# Meeting an aromatic, greasy surface on a DinB-like domain

## The chemical problem

The target is a DinB-like domain-containing protein from the Bacteroidota/Chlorobiota group. The binder is a small protein of three helices. The effect of each sequence change is read from a computed model of the complex, and the structures are computed too; nothing here is measured.

The site mixes several kinds of chemistry. Aromatic and greasy side chains on the target's helices call for close, water-excluding contact. Beside them lie positively charged side chains and a loop whose exposed backbone can hydrogen-bond. A binder has to cover the greasy part without leaving polar groups stranded.

Target sequence: MNPGAAYLNDLEQFTTGKNFWQASLLKQIEGLTMQQALYKPSPDRHGIWQIVRHIAYWKYWALTYLNENKKLNAKEDNWAPMPEVQTEETWQEEIENLRKLNEDCISSAAKLGDEIFNSSDERIVFFRQLLYHDSYHTGQIGFLRAMQGLKPVE

Starting binder sequence: SDDSDEEEEQLENMLRYFRRQAAVLRFMIESGLPNPPFRDQYEALEDFLERVDAGEEDLEDLMEEAEELAEEMLD

Co-folded model of the target and the binder:
Amino acid sequence: MNPGAAYLNDLEQFTTGKNFWQASLLKQIEGLTMQQALYKPSPDRHGIWQIVRHIAYWKYWALTYLNENKKLNAKEDNWAPMPEVQTEETWQEEIENLRKLNEDCISSAAKLGDEIFNSSDERIVFFRQLLYHDSYHTGQIGFLRAMQGLKPVE
Amino acid sequence: SDDSDEEEEQLENMLRYFRRQAAVLRFMIESGLPNPPFRDQYEALEDFLERVDAGEEDLEDLMEEAEELAEEMLD
């Protein structure tokens, strides 16, 4: 399997499918209620909904850098304020927004092919490392599920 | 007795997440990242899991430690 195809497979397994280490990002969130996404262990911590917004933002940031050669200013958007309206519908819209951004990442990875590993272009290197960012935060989502007594997604 | 069963089930649930995350962090560290940012988190998870496997602590203490560790992992 060539490097680009291997990367694309890993990206899909860690974000939408199943991998050897943990349930994928989207599998861990798609069954959660709004209340489970809003849960925080303390006021100083981020809940699952905030983490989902953070992941979505950095996918958007990376795609913008990759496609437009533009580094967005992340100072206020890294951990954006929660939306004013917090309902099951707005929670589902947040999941769908992340899903669409992830599909754009999958499409971009497919177009890059072997360049995902062969290039030293900072934009491509940053984009490639989103897989690690997603995987780290997927683990945090798992801990927030565990604190609420939710069993691991199989 | 019922409360004890629920606490034991909750600890087992948390341990499944801890073992999964430890495996993922180890994979990322071993992938050759320069100055990997997850080493402290990985070591904390592995240290706790080793004490669980040693079987020397009671359920209440392990559950308290698991809850504290899970919150620290949100840093």
């Amino acid at each position: 399997m060539n490097p680009g195809a291997a990367y694309l497979n890993d990206l899909e397994q860690f974000t939408t499918g199943k991998n050897f280490w943990q349930a994928s990002l989207l599998k861990q969130i798609e069954g959660l209620t709004m209340q489970q996404a809003l849960y925080k262990p303390s006021p100083d911590r981020h809940g699952i909904w905030q983490i989902v917004r953070h992941i979505a933002y950095w996918k958007y940031w990376a795609l913008t850098y990759l496609n437009e050669n533009k580094k967005l200013n992340a100072k206020e958007d890294n951990w954006a304020p929660m939306p004013e309206v917090q309902t099951e519908e707005t929670w589902q819209e947040e999941i769908e927004n992340l899903r669409k951004l992830n599909e754009d990442c999958i499409s971009s990875a497919a177009k890059l092919g072997d360049e995902i590993f062969n290039s030293s272009d900072e934009r491509i290197v940053f984009f490639r490392q989103l897989l690690y960012h997603d995987s780290y935060h997927t683990g945090q989502i798992g801990f927030l599920r565990a604190m609420q007594g939710l069993k691991p997604v199989e | 007795s019922d409360d004890s069963d629920e606490e034991e089930e909750q600890l087992e649930n948390m341990l499944r997440y801890f073992r999964r995350q430890a495996a993922v962090l180890r994979f990322m560290i071993e992938s050759g990242l320069p100055n990997p940012p997850f080493r402290d988190q990985y070591e904390a998870l592995e240290d706790f899991l080793e004490r669980v496997d040693a079987g020397e602590e009671d359920l209440e203490d392990l559950m308290e430690e698991a809850e504290e560790l899970a919150e620290e992992m949100l840093d």

In the starting model, the binder's helix 1 does most of the work. It runs past the target's Trp21, Tyr132 and Phe143 and reaches the loop from Gly149 to Pro152. Helix 3 covers the target's Leu144 and Met147 and approaches Arg45, while helix 2 adds a contact with Tyr136. This design is the first incumbent, the one each mutant is compared with until another replaces it.

## Phe143 and the neighboring loop

The first mutant has arginine in place of Leu45, on the binder's helix 2. It is predicted to weaken binding, and the incumbent stays. Leu45 makes only slight contact with the target's Phe143, and the model finds no reliable placement for the arginine. A likely reason is that a long, charged side chain is a poor substitute for a greasy one beside an aromatic ring.

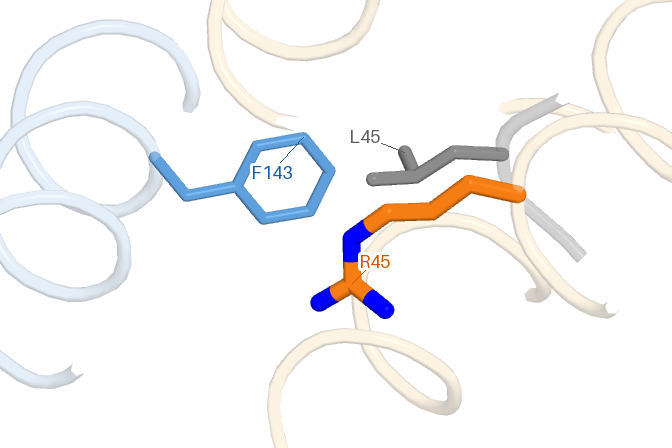
Close-up of arginine in place of Leu45, with the old side chain gray, the new one orange and the target's Phe143 blue. The close-ups each come from a single predicted structure, whose polar contacts are dashed; the discussion ignores those that don't recur across predictions.

The next mutant puts serine in place of Tyr17, in the middle of the binder's helix 1. The mutation is predicted to be harmless, neither better nor worse than the incumbent, which is kept. Tyr17 lies across the target's Gly142, Phe143, Arg145, Ala146, Lys151 and Pro152, and hydrogen-bonds to Arg145 and to the backbone of Leu150 and Lys151. Serine keeps only Phe143 and a hydrogen bond to the backbone of Gly142. Nearby, the binder's Gln10 and Asn13 also lose their hydrogen bonds to the target's backbone. The contacts alone don't explain why so much can go at no predicted cost.

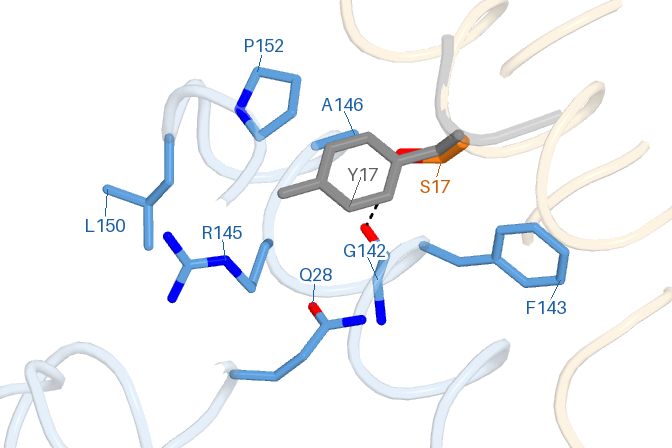
Close-up of serine in place of Tyr17, with the target's Gly142, Phe143, Arg145 and Ala146 among the residues drawn.

Three mutations come together in the following mutant: glutamine in place of Tyr17, valine in place of Ala23 and tryptophan in place of Gln41. It comes out behind in the prediction, so the incumbent stands. Ala23 sits on helix 1 against the target's Trp21, and Gln41 on helix 2 just reaches Tyr136. None of the three new side chains is placed with confidence. Tryptophan is much bulkier than glutamine and may not fit, but the trial can't say which mutation does the harm.

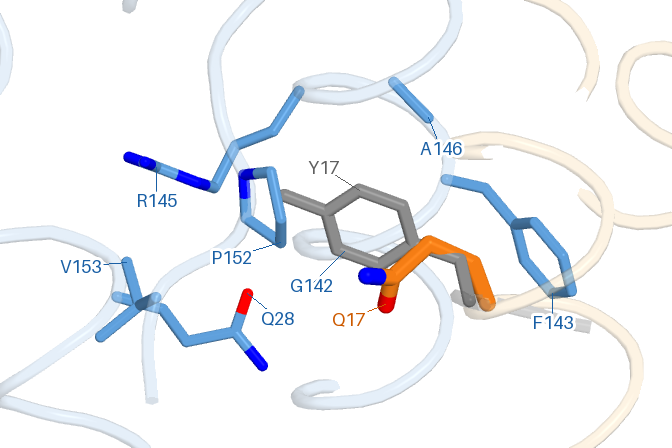
Close-up of glutamine in place of Tyr17, with the target's Gly142, Phe143, Arg145 and Ala146 among the residues drawn.

Another triple mutant has methionine in place of Gln10, alanine in place of Gln21 and tyrosine in place of Leu33. It is expected to be a weaker binder, and it is set aside. In the incumbent, helix 1 supplies both glutamines: Gln10 hydrogen-bonds to the backbone of the target's Ala146, and Gln21 rests on Gly139 and Phe143. Leu33, in the loop after that helix, covers Tyr132. The new side chains have no dependable placement. Methionine cannot replace Gln10's hydrogen bond, which may contribute, though the three effects are not separated.

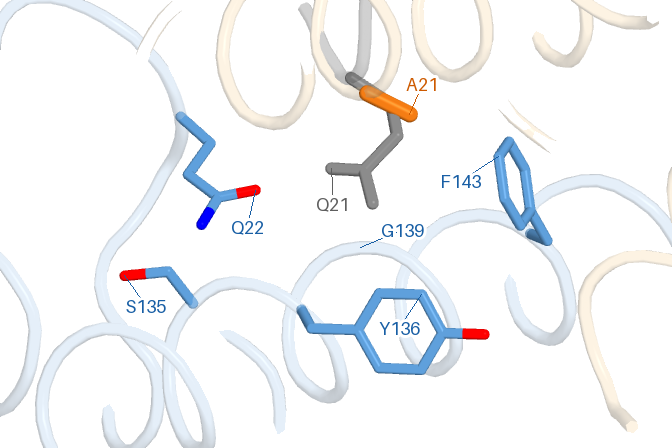
Close-up of alanine in place of Gln21, with the target's Gln22, Ser135, Tyr136, Gly139 and Phe143.

## The pocket between Phe14 and Gly139

On the same face of helix 1, the next mutant carries tyrosine in place of Arg20. This single mutation is predicted to strengthen binding by a large margin, and the mutant becomes the incumbent. Arg20 touches the target's Gln22 and hydrogen-bonds to the backbone of Val153. Tyrosine instead nestles among Phe14, Trp21, Gln22, Ser135, Thr138 and Gly139, and hydrogen-bonds to the backbone of Ser135. The probable advantage is an aromatic ring that suits the greasy surroundings, with a hydroxyl for the polar edge.

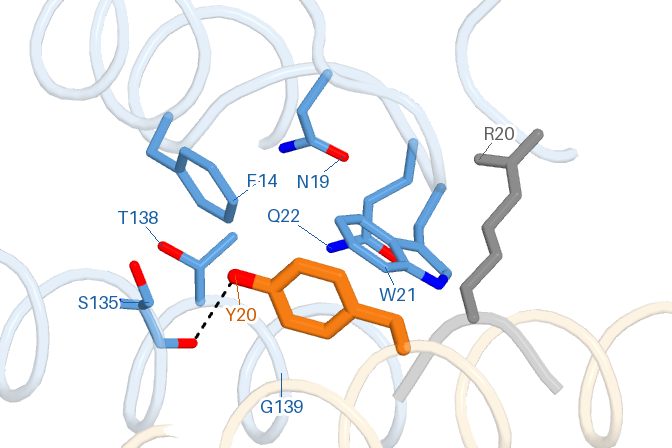
Close-up of tyrosine in place of Arg20, with the target's Phe14, Asn19, Trp21, Gln22, Ser135, Thr138 and Gly139.

## Met147, Gly142 and the Arg45 loop

Building on that design, a mutant combines phenylalanine in place of Met14, aspartate in place of Tyr17 and phenylalanine in place of Glu71. Together they are predicted to be helpful, and this mutant is the new incumbent. On helix 1, Phe14 keeps Met14's contact with the target's Ala146 and adds Met147, while Asp17 retains Gly142 and Phe143 but gives up Gln22 and Ala146. On helix 3, Glu71 hydrogen-bonds to Ser42 and lies on Arg45; Phe71 covers Pro41, Ser42 and Arg45. Wider greasy contact at positions 14 and 71 plausibly helps, but the gain belongs to the set.

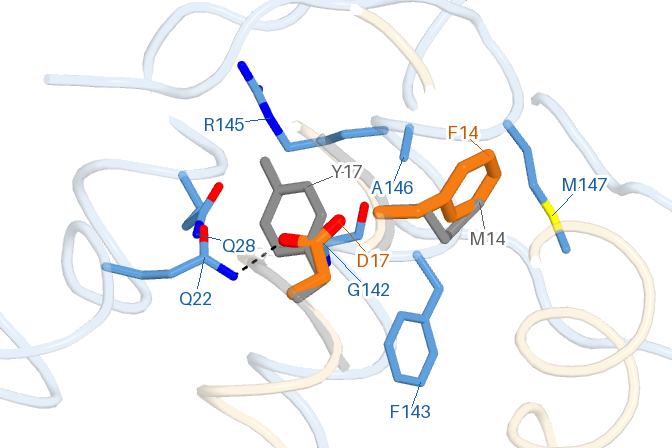
Close-up of aspartate in place of Tyr17 and phenylalanine in place of Met14, with the target's Gly142, Phe143, Ala146 and Met147 among the residues drawn.

Threonine in place of Glu9, phenylalanine in place of Gln10 and tryptophan in place of Phe71 make up the next mutant. It is predicted to weaken binding severely, and the incumbent is retained. Glu9, near the start of helix 1, forms a salt bridge with the target's Lys151, and Gln10 holds the backbone of Ala146. Threonine has no charge to offer Lys151, and phenylalanine cannot replace Gln10's hydrogen bond; either loss could matter. No new side chain has a trustworthy position, so the blame can't be divided.

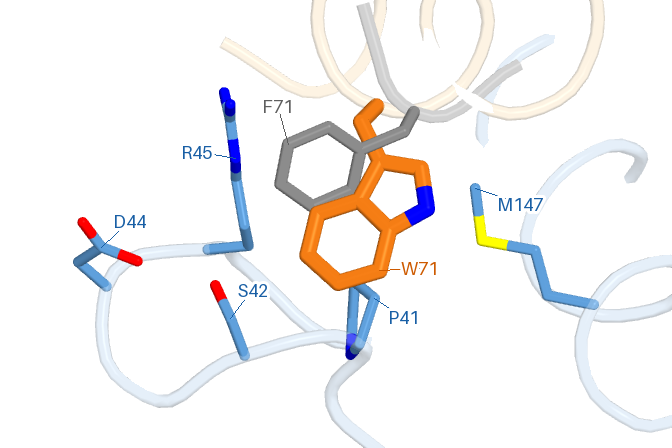
Close-up of tryptophan in place of Phe71, with the target's Pro41, Ser42, Asp44, Arg45 and Met147.

At the very end of the binder, a mutant has serine in place of Asp75. It is expected to bind about as well as the incumbent, which is not replaced. Asp75 makes only marginal contact with the target's Gln140, and serine does little more, grazing Arg45 as well. With so little contact on either side of the change, a neutral prediction is unsurprising.

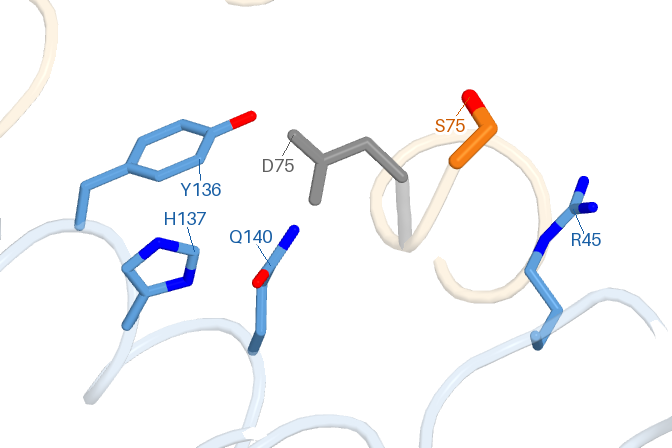
Close-up of serine in place of Asp75, with the target's Arg45, Tyr136, His137 and Gln140.

## The aromatic face and the helix 3 contacts

The next mutant has glycine in place of Ala23, tyrosine in place of Phe27 and leucine in place of Phe38. It comes out behind the incumbent in the prediction and is not carried forward. Ala23 and Phe27, on helix 1, both rest against the target's Trp21. Glycine loses that contact, and Tyr27 turns up against Tyr132 instead. On helix 2, Phe38 covers Tyr136, which Leu38 scarcely reaches. Lost cover over the target's aromatic rings is a reasonable explanation, though the three mutations are not tested apart.

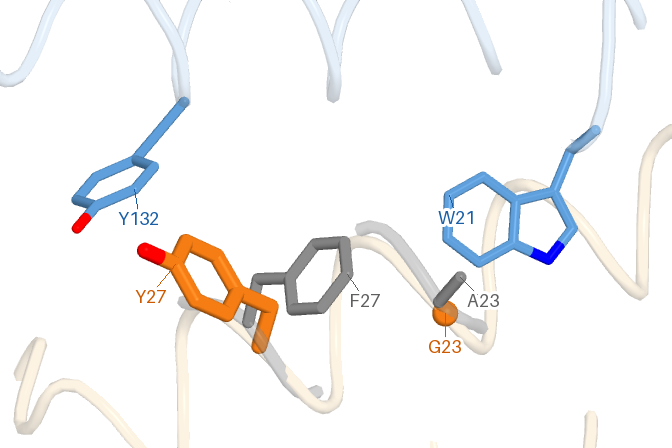
Close-up of tyrosine in place of Phe27 and glycine in place of Ala23, with the target's Trp21 and Tyr132.

Glutamine in place of Phe18, glycine in place of Gln41 and glutamine in place of Leu74 follow as one mutant. The combination is predicted to be very harmful, and the incumbent holds. Phe18, on helix 1, meets the target's Phe143. Gln41 hydrogen-bonds to Tyr136 from helix 2, and Leu74 on helix 3 spans Arg45, Gln140, Phe143, Leu144 and Met147. The modelled positions of the replacements are unreliable. Placing polar glutamines where greasy side chains meet greasy ones probably costs binding, but the shares are unknown.

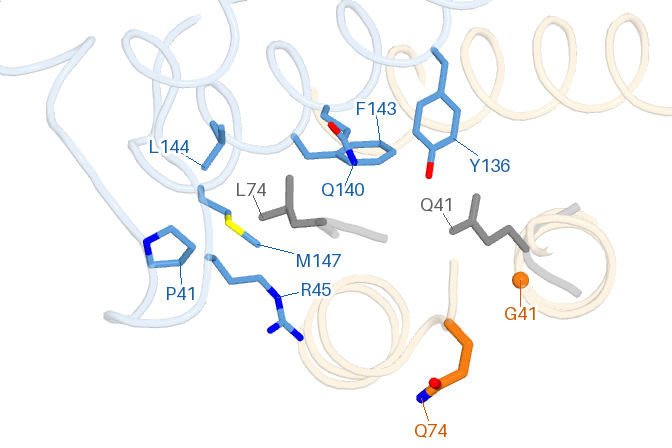
Close-up of glutamine in place of Leu74 and glycine in place of Gln41, laid onto the earlier design's pose, with the target's Tyr136, Gln140, Phe143, Leu144 and Met147 among the residues drawn.

Another mutant joins methionine in place of Glu9, leucine in place of Arg19 and proline in place of Met73. It is expected to be a far weaker binder, leaving the incumbent in place. Met73 lies on helix 3, where its side chain touches the target's Phe143 and its backbone hydrogen-bonds to Gln140. Glu9 again pairs with Lys151, whereas Arg19 only brushes Trp21. The model places none of the new residues confidently. Proline fits poorly inside a helix and is a natural suspect, but it is not isolated here.

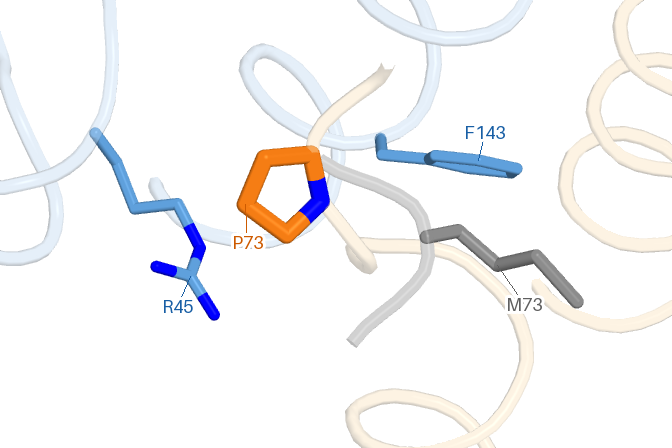
Close-up of proline in place of Met73, laid onto the earlier design's pose, with the target's Arg45 and Phe143.

## Tyr132, the loop backbone and Gly142

Near the end of helix 1, a mutant has asparagine in place of Ser31. The mutation is predicted to be harmless, with no real difference from the incumbent, which stays. Serine and asparagine make the same contacts: each touches the target's Tyr132 and hydrogen-bonds to it. Both are small and polar, which fits the even result.

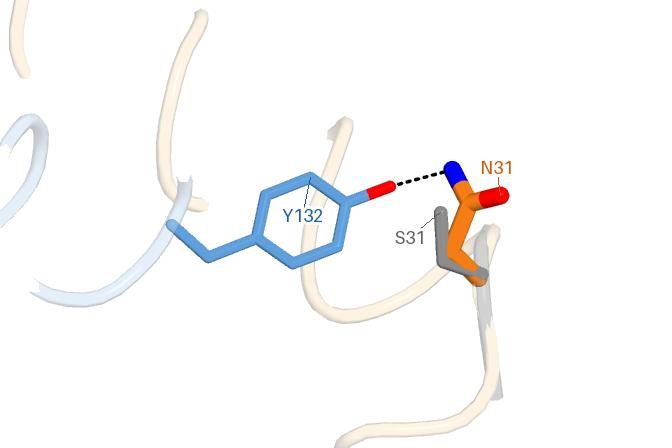
Close-up of asparagine in place of Ser31, with the target's Tyr132.

Just beyond, in the loop, comes phenylalanine in place of Leu33. This mutant is level with the incumbent in the prediction, and no replacement is made. Both side chains cover the target's Gln129 and Tyr132. The larger ring gains no new partner, and elsewhere the binder's Arg16 loses its touch on Gln22. Either greasy side chain seems to serve here.

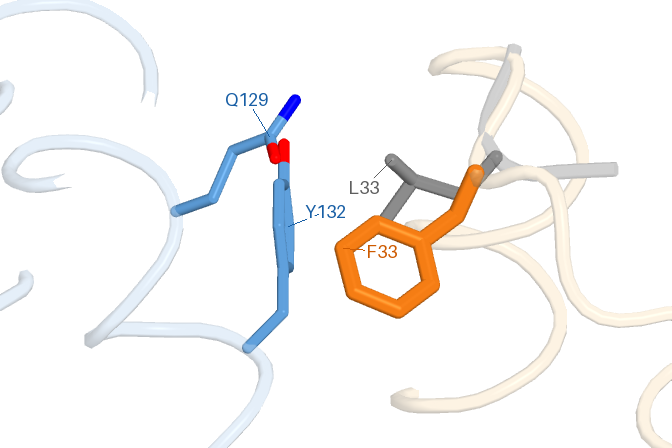
Close-up of phenylalanine in place of Leu33, with the target's Gln129 and Tyr132.

The following mutant brings together methionine in place of Asn13, isoleucine in place of Ala23 and aspartate in place of Glu67. It is predicted to weaken binding greatly, and the incumbent remains. On helix 1, Asn13 hydrogen-bonds to the backbone of the target's Leu150 and touches Pro152. Met13 touches Gly149, Lys151 and Pro152 but loses the hydrogen bond, a plausible cost at a polar stretch of loop. Ile23 still meets Trp21, and residue 67 on helix 3 barely reaches Met147 either way. The cause remains shared among the three.

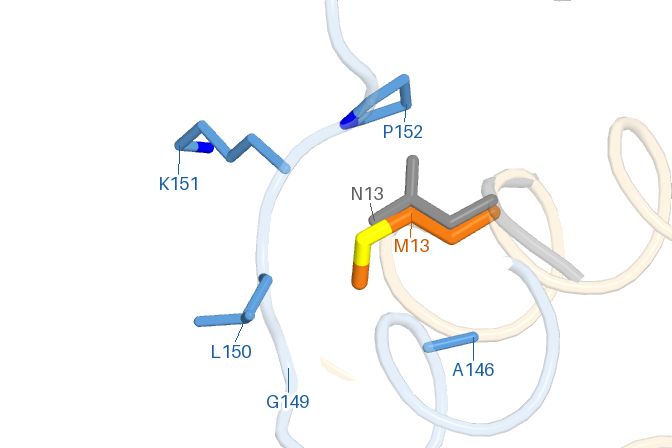
Close-up of methionine in place of Asn13, with the target's Ala146, Gly149, Leu150, Lys151 and Pro152.

Asparagine in place of Ser31 returns in a mutant that also has arginine in place of Pro37 and leucine in place of Met73. It comes out ahead in the prediction and becomes the incumbent. Asparagine alone is neutral against the same incumbent, so the gain seems to need one or both of the others. Yet Leu73 keeps Met73's contacts with the target's Phe143 and Gln140, and Arg37, on helix 2, only skims Tyr136, where proline has no steady contact. The contacts don't account for the improvement.

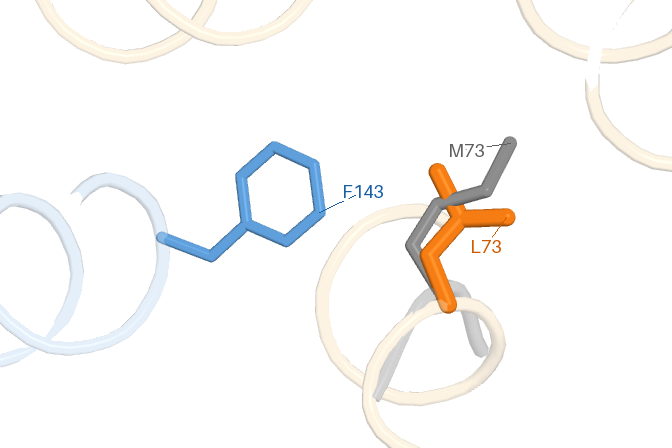
Close-up of leucine in place of Met73, with the target's Phe143.

Position 17 changes once more, with asparagine in place of Asp17. The mutant is predicted to bind about as well as the incumbent, so aspartate stays. Both side chains lie against the target's Gly142 and Phe143, and asparagine adds a hydrogen bond to the backbone of Gly142. That extra bond brings no predicted benefit, in keeping with the tolerance seen when serine replaces tyrosine here.

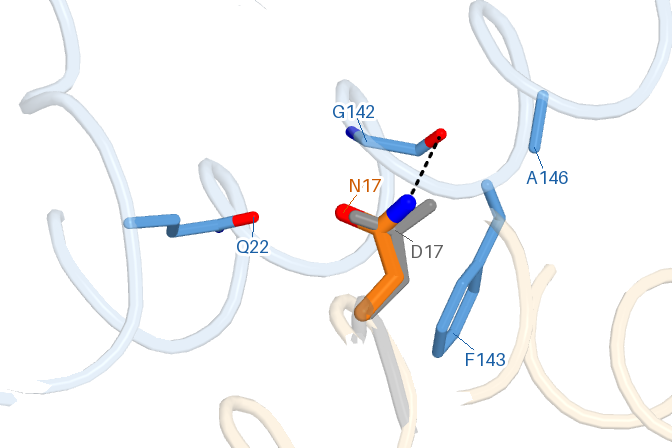
Close-up of asparagine in place of Asp17, with the target's Gln22, Gly142, Phe143 and Ala146.

## The complete interface

The last incumbent is the overall best, and it is predicted to bind far more strongly than the starting design. It carries Phe14, Asp17, Tyr20, Asn31, Arg37, Phe71 and Leu73.

Final binder sequence: SDDSDEEEEQLENFLRDFRYQAAVLRFMIENGLPNPRFRDQYEALEDFLERVDAGEEDLEDLMEEAEELAFELLD

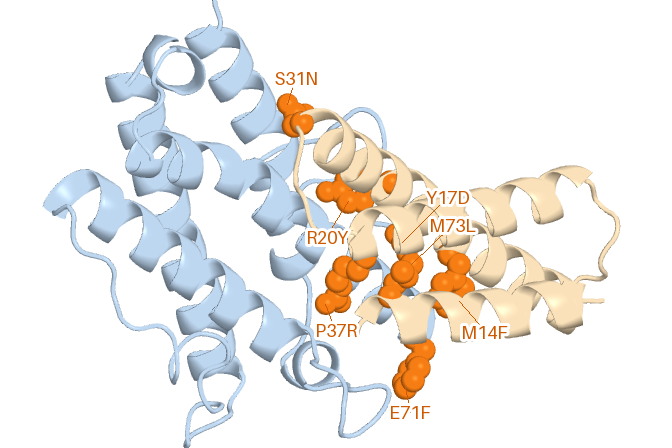
The whole final complex, with the target pale blue, the binder pale orange and the side chains that differ from the start shown as orange spheres.

## What this target wants from a binder

The predictions favor a greasy, partly aromatic binder surface with a few well-placed polar groups. The clearest lesson is at position 20, where tyrosine alone brings a large predicted gain by filling the space between the target's Phe14, Trp21 and Gly139 and hydrogen-bonding to Ser135's backbone. Phenylalanine at positions 14 and 71 looks favorable against Met147 and the Pro41 to Arg45 loop, although the two arrive together with a third mutation.

Around Phe143, Leu144 and Met147, the final design relies on greasy Phe18, Leu73 and Leu74. Glutamine at 18 and 74, and proline at 73, appear only in strongly losing combinations, so they are best avoided without being proven culprits. Arginine at position 45 is unfavorable on its own. Along the target's Trp21, Tyr132 and Tyr136, it seems prudent to keep Ala23, Phe27 and Phe38; both smaller and larger residues at 23 occur only in losing sets.

Near the loop, Gln10 and Asn13 hydrogen-bond to the backbone of Ala146 and Leu150, and greasy replacements for them appear only in losing combinations. Some positions are forgiving: 17 accepts serine in the starting design and asparagine later, 31 takes serine or asparagine, 33 takes leucine or phenylalanine, and 75 takes aspartate or serine. Design effort is better spent on close greasy contact and on keeping those polar anchors than on these tolerant sites.